# Redesigning a minibinder against a Halodesulfurarchaeum polyketide cyclase

Target, a polyketide cyclase from Halodesulfurarchaeum: MATVTATRTIAASPDAVRSLIHADVPAFIRASGFDAVTVEGEAYTVSRTIGVATLELTLTRIESEHVLEFEQTEGIFEDMWTCYRVQSAPEGAELVATTEFTLGGVLGPVLDNSLIKTQRTGEFTDQFDYVERELT

Starting binder: DEDDEFDDEEMEELMELAPKILKLLSDGDDDGEDEKRSLLARFRIIINKLSKRPFSKEKRIAVQAFIYVVMGLERQ

Predicted starting complex, target first:
Amino acid sequence: MATVTATRTIAASPDAVRSLIHADVPAFIRASGFDAVTVEGEAYTVSRTIGVATLELTLTRIESEHVLEFEQTEGIFEDMWTCYRVQSAPEGAELVATTEFTLGGVLGPVLDNSLIKTQRTGEFTDQFDYVERELT
Amino acid sequence: DEDDEFDDEEMEELMELAPKILKLLSDGDDDGEDEKRSLLARFRIIINKLSKRPFSKEKRIAVQAFIYVVMGLERQ
Repeated sequence: MATVTATRTIAASPDAVRSLIHADVPAFIRASGFDAVTVEGEAYTVSRTIGVATLELTLTRIESEHVLEFEQTEGIFEDMWTCYRVQSAPEGAELVATTEFTLGGVLGPVLDNSLIKTQRTGEFTDQFDYVERELT
Repeated sequence: DEDDEFDDEEMEELMELAPKILKLLSDGDDDGEDEKRSLLARFRIIINKLSKRPFSKEKRIAVQAFIYVVMGLERQ
């Protein structure tokens, strides 16, 4: 089990941040670096192709009191959960992303949790950049 | 068969990239553009060789996991 948390202050109201993300959840998810997002019900299948090979993960949205919450139901992780929440801040809103994951026995010896933590942090940074770009 | 999953020459080449990817991602600076570009080119060659043979489930998961971390190199 590994955990990553990232935070960004956005110069916009919490309601504006919430509304932006909810208006186009696939765009928010794609901003993390995927080529495509396909939506079927609550399932968001993301993909990225490099060369002749394709990565696919299915992220299933779960009921949440926060902005957006999902878990992996198909993909490379043994377990993966992610949650986005927003709260008031003096300068606008504080957008917080948290993820917890386990790589499983096959990948754990090959891929360091630090490598995945770095990738997850970069994904959150890109999503925060997307929100700032759209609201400011 | 189980030895083939992790004793493949191409899989060993792929696994050798992991510490190099981590180093490049951990630096945080712009030095290493040539190393990043070289690693990405090598990654593309390795997965092209792997694609010439049937993918086991374990190989597919490993290749996809490497795609996931290589995405981080293209952000910088």

All structures were computed, and each mutation's effect was inferred from prediction rather than measured.

## Round 1

Modelling Leu25→Val + Glu74→Leu suggested much poorer binding. Glu74, on the binder's third helix, had formed a salt bridge with target Arg48; leucine exchanged this for packing on target Ile50, probably a poor trade. Val25, on the first helix, still reached target Thr118, but neighbouring Ile21 and Leu22 each lost a contact.

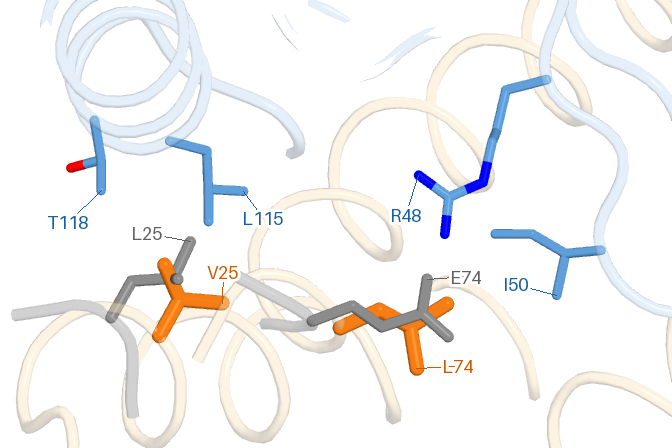
Glu74→Leu and Leu25→Val near Arg48, Ile50 and Thr118, with old side chains gray, new ones orange and target residues blue. Each close-up shows one of several predicted models, with close polar atoms joined by dashes; the discussion ignores those that don't recur across predictions.

## Round 2

The Ala18→Leu + Leu22→Ile variant performed far worse than the incumbent in prediction. In the first helix, Leu22 had packed on target Ser114 and Leu115, whereas isoleucine kept only Leu115. The larger Leu18 merely grazed target Leu111, so its extra bulk bought no real packing.

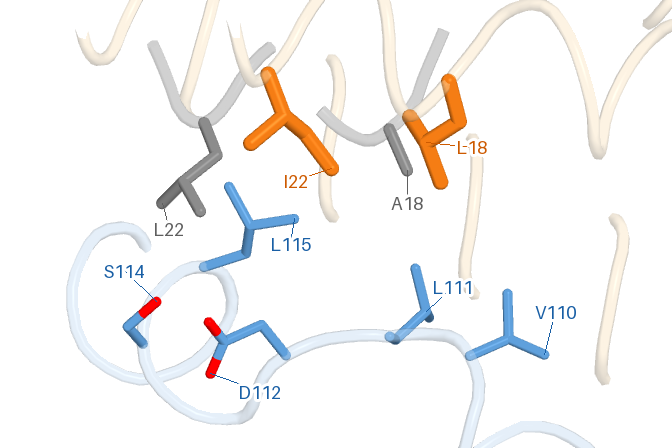
Leu22→Ile and Ala18→Leu beside target Leu111, Ser114 and Leu115.

## Round 3

Ser51→Asp + Val69→Asp was predicted to hurt binding badly. No reliable complex emerged, leaving no new contacts to read. Ser51, on the second helix, had only brushed target Val52, but Val69 had packed on target Leu115, and burying a carboxylate against that leucine would plausibly be costly.

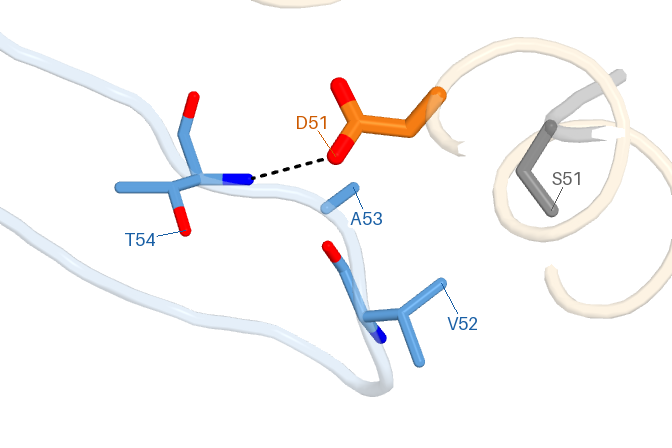
Ser51→Asp near target Val52, Ala53 and Thr54.

## Round 4

Met15→Leu + Ile67→Met was expected to impair binding. Leu15 still packed on target Val110, and Met67 kept isoleucine's partners along the target strands: Ile50, Ala53, Thr54 and Leu55. The one loss was binder Gln64's hydrogen bond to the backbone of target Glu56, perhaps because the flexible methionine seated the third helix differently.

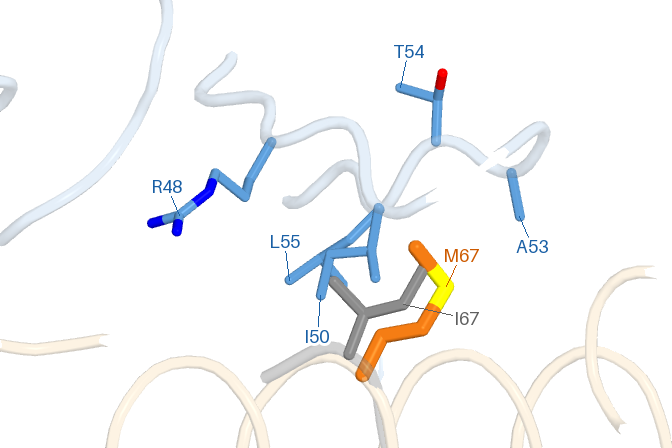
Ile67→Met against target Ile50, Ala53, Thr54 and Leu55.

## Round 5

With Met15→Ile + Ala18→Phe, predicted affinity slipped. Phe18 gained packing on target Leu111, but the shorter Ile15 only skimmed target Val110, and binder Leu22 lost target Ser114. The ring may have held the first helix away from this target loop.

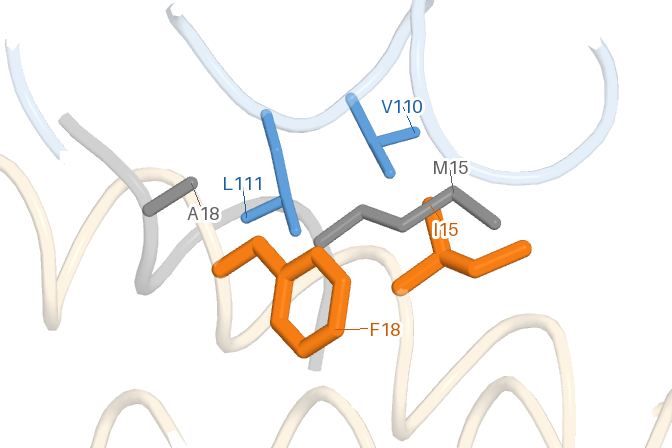
Ala18→Phe and Met15→Ile beside target Val110 and Leu111.

## Round 6

Phe66→Leu + Arg75→Ala was expected to leave the binder far less able to bind. Arg75 had hydrogen-bonded to target Gln119 and the Ser32 backbone, packed along the target helix and formed a salt bridge with its Asp126. Alanine made no lasting contact, which likely explained much of the drop. Meanwhile, Leu66 packed on target Leu107 instead of phenylalanine's Val110 and Leu111.

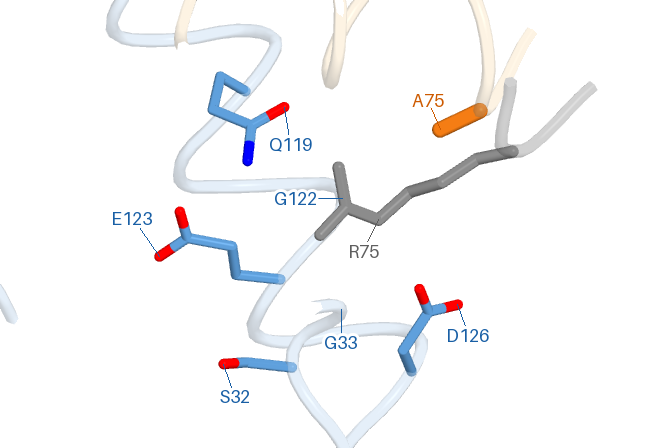
Arg75→Ala near target Ser32, Gln119 and Asp126.

## Round 7

Predictions for Leu25→Met + Val63→Leu pointed to much weaker binding. Met25 retained target Thr118, while Leu63 gave up valine's faint touch on target Ala53. Elsewhere, binder Ile21 lost target Leu115 and binder Phe43 lost target Ile50. These modest changes did not readily explain so large a fall.

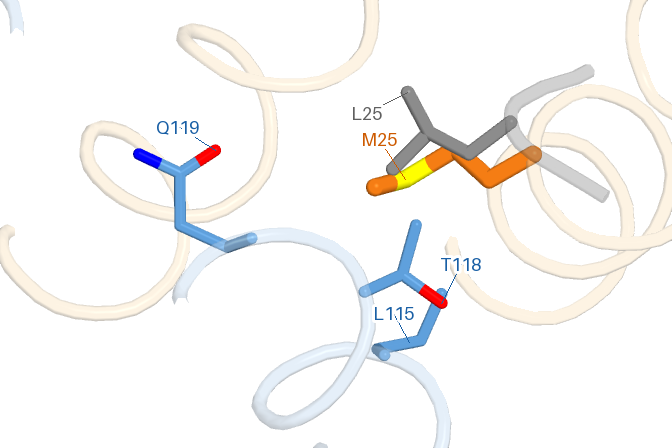
Leu25→Met beside target Leu115, Thr118 and Gln119.

## Round 8

The Leu25→Ile + Gln64→Glu variant outperformed the incumbent in prediction and replaced it. Ile25 still packed on target Thr118. Glu64, like glutamine, packed on target Leu55 and hydrogen-bonded to the Glu56 backbone. Binder Leu22, Ile47 and Ala65 picked up target Asp112, Ala53 and Ile76, respectively, while other contacts lapsed. The gain may have reflected a subtle reseating, and neither mutation could be credited alone.

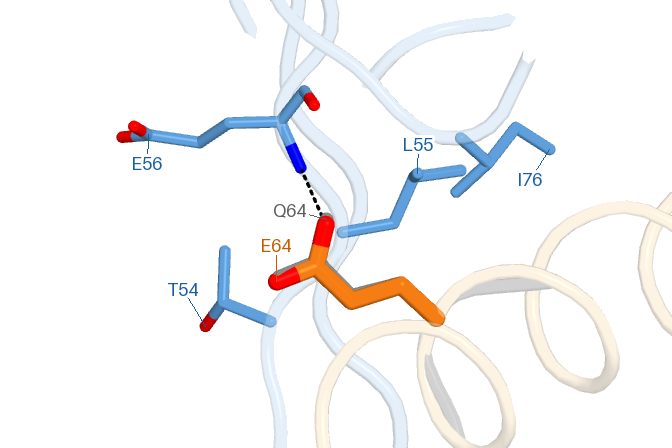
Gln64→Glu beside target Leu55 and Glu56.

## Round 9

Arg44→Gln + Val63→Pro severely hurt predicted binding, and the binder could not be placed with confidence. Arg44, on the second helix, had packed on target Ile50. Val63 had hardly touched the target, but proline lacks a backbone NH and may have distorted the third helix, which carried most of the interface.

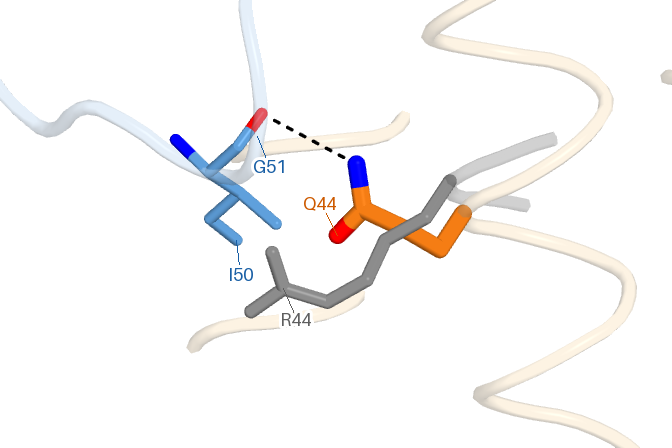
Arg44→Gln near target Ile50 and Gly51.

## Round 10

Ile47→Asn + Ala65→Ile was predicted to weaken binding greatly. Asn47 kept target Ala53 and added a hydrogen bond to the target's Ile50 backbone; Ile65 added target Leu103 to alanine's Ile76 and Leu107. Yet binder Ile21, Leu22 and Ile25 each lost a partner. A branched side chain at position 65 may have wedged the binder into a poorer fit.

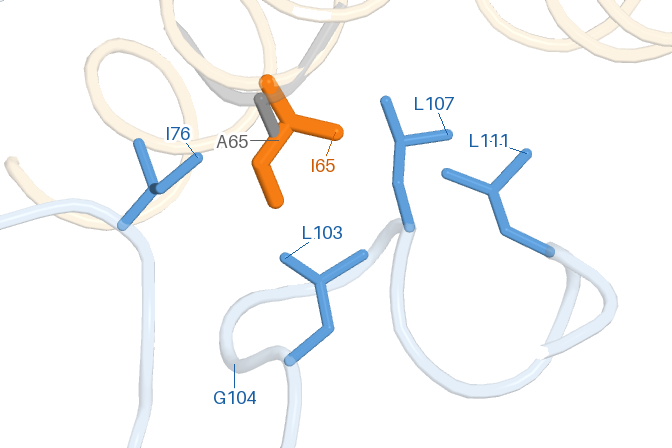
Ala65→Ile among target Ile76, Leu103 and Leu107.

## Round 11

Under Ala18→Ile + Ile25→Tyr, computed affinity fell steeply. Tyr25 lost isoleucine's packing on target Thr118 and found no stable replacement, while Ile18 only brushed target Val110 and Leu111. Binder Phe66 and Tyr68 also lost target Leu111 and Arg120, respectively, suggesting that extra bulk on the first helix disturbed the third.

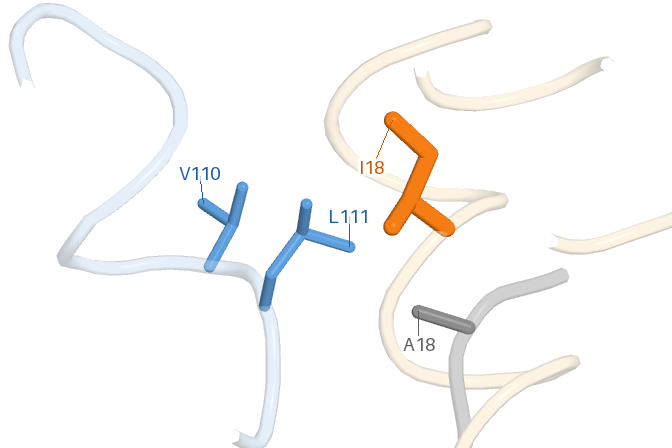
Ala18→Ile beside target Val110 and Leu111.

## Round 12

Ala18→Arg + Met71→Asp was predicted to leave a much weaker binder. Both residues formed salt bridges, Arg18 with target Asp112 and Asp71 with target Arg48, and Arg18 also hydrogen-bonded to the target loop's backbone. However, Met71's packing on target Phe34, Arg48 and Gln119 disappeared. The ion pairs apparently could not repay the lost packing and the cost of desolvating charges.

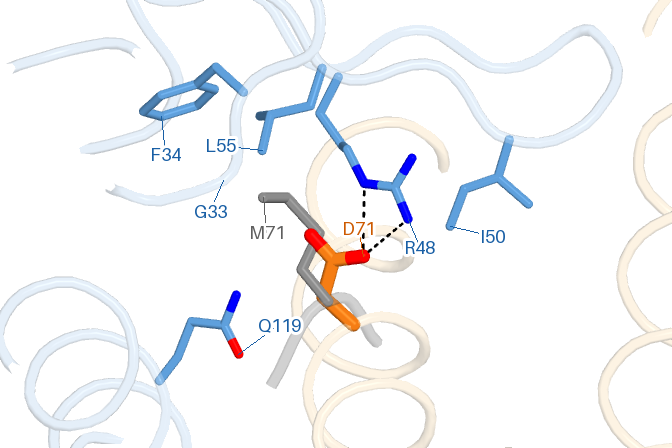
Met71→Asp near target Phe34, Arg48 and Gln119.

## Round 13

Modelling Phe66→Tyr + Met71→Phe indicated far poorer binding. Tyr66 kept target Leu111 and added Val110, but Phe71 packed on target Ile50 in place of all methionine's partners. Hydrophobicity alone seemed insufficient at position 71, where a rigid ring perhaps could not follow methionine's path.

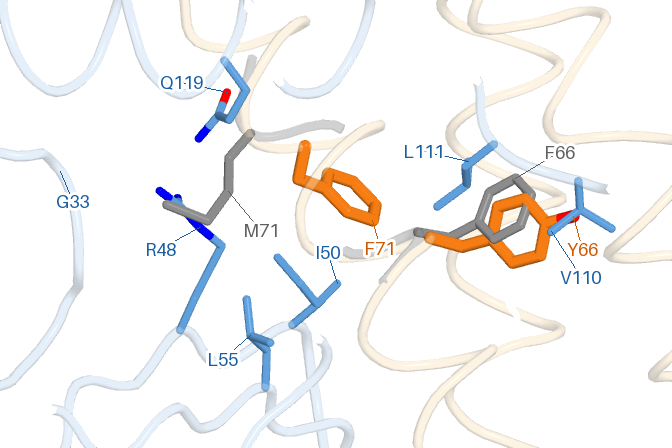
Met71→Phe and Phe66→Tyr with target Arg48, Ile50, Val110 and Leu111.

## Round 14

The Met71→Tyr + Gly72→His variant fell far below the incumbent in prediction. Tyr71 packed on target Gly33 and Arg48 but missed Phe34 and Gln119. His72 hydrogen-bonded to target Gln119, as glycine's backbone had. Binder Tyr68, Val70 and Arg75 each lost a contact, consistent with crowding at the end of the third helix.

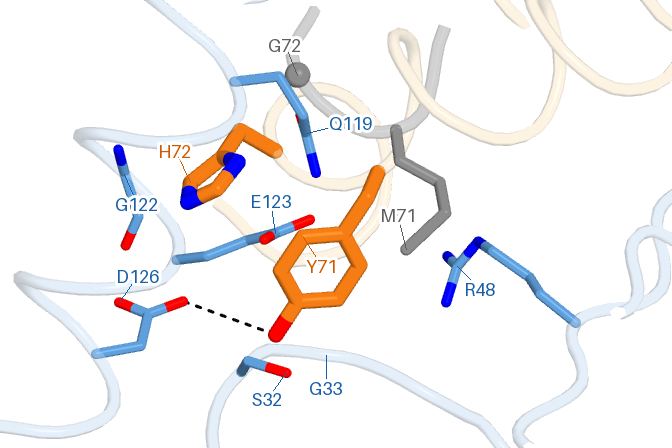
Met71→Tyr and Gly72→His near target Gly33, Arg48 and Gln119.

## Round 15

Tyr68→Met + Gly72→Ser hurt modelled binding. Tyr68 had sat among target Leu55, Ile76, Phe77 and Ile116 while hydrogen-bonding to target Arg120 and Glu123. Methionine preserved much of the packing but neither hydrogen bond, a likely source of the decline. Ser72 kept the backbone bond to target Gln119 and also packed on it.

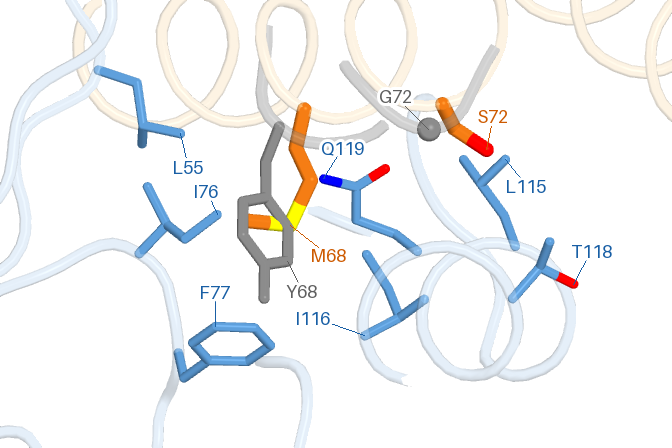
Tyr68→Met and Gly72→Ser with target Leu55, Ile76, Phe77, Ile116 and Gln119.

## Round 16

Ile61→Leu + Val70→Tyr was predicted to improve binding, and this variant became the incumbent. Leu61 left target Leu107 and only grazed target Gly75 and Ile76; Tyr70 packed on target Ile50, as valine had. The first helix rearranged its contacts: Met15, Ala18 and Leu22 gained target Leu111, Leu115 and Ser114, respectively, while Ile21 and Ile25 lost their partners. Tyrosine may have covered Ile50 more fully, but the contacts did not settle which mutation helped.

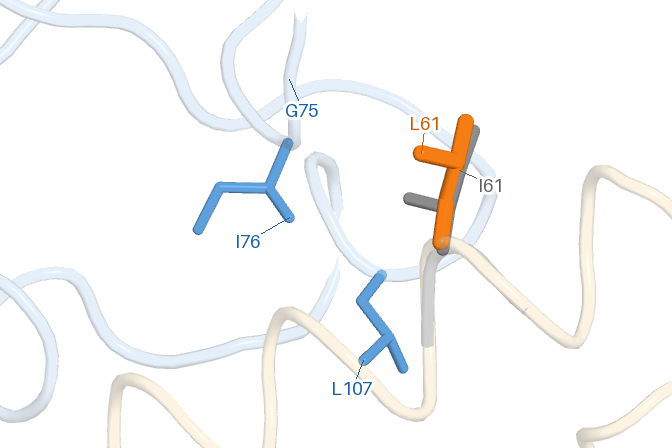
Ile61→Leu near target Gly75, Ile76 and Leu107.

## Round 17

With Ala18→Val + Leu73→Phe, predicted affinity declined. Ala18 had packed on target Leu115, but valine scarcely reached it, and Phe73 was as marginal there as leucine. Binder Met15 and Leu22 lost target Leu111 and Ser114, suggesting that even valine was too bulky for the close approach alanine allowed.

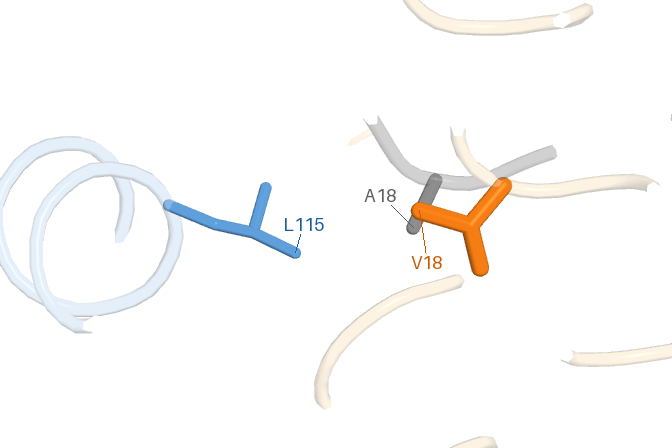
Ala18→Val beside target Leu115.

## What this target wants from a binder

The best design came from round 16. It carried Leu25→Ile + Ile61→Leu + Gln64→Glu + Val70→Tyr and was predicted to bind far better than the start, with a confidently modelled interface.

Final binder: DEDDEFDDEEMEELMELAPKILKLISDGDDDGEDEKRSLLARFRIIINKLSKRPFSKEKRLAVEAFIYVYMGLERQ

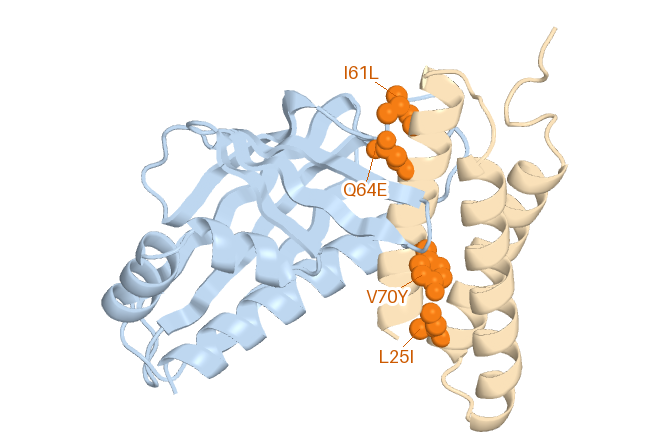
The final complex, with the target pale blue, the binder pale orange and side chains differing from the start as orange spheres.

Mutations always came in pairs, so preferences at single positions remained inferences. The predictions favored an interface carried by the binder's third helix. At its centre, Tyr68 supplied both a ring for the target's hydrophobic pocket and hydrogen bonds to target Arg120 and Glu123. Binder Ile67 and Tyr70 covered the target strands around Ile50, Val69 met target Leu115, and flexible Met71 reached target Phe34. Polar residues secured the edges: binder Glu64 at the target's Glu56 backbone, Glu74 at target Arg48, and Arg75 at target Gln119 and Asp126.

On the first helix, the predictions favored Met15 and Leu22 for hydrophobic packing, with a small Ala18 between them; every variant that enlarged position 18 fared worse. They also weighed against bulk at binder positions 65 and 72, rings at 71, carboxylates at 69 or 71, and proline within the third helix.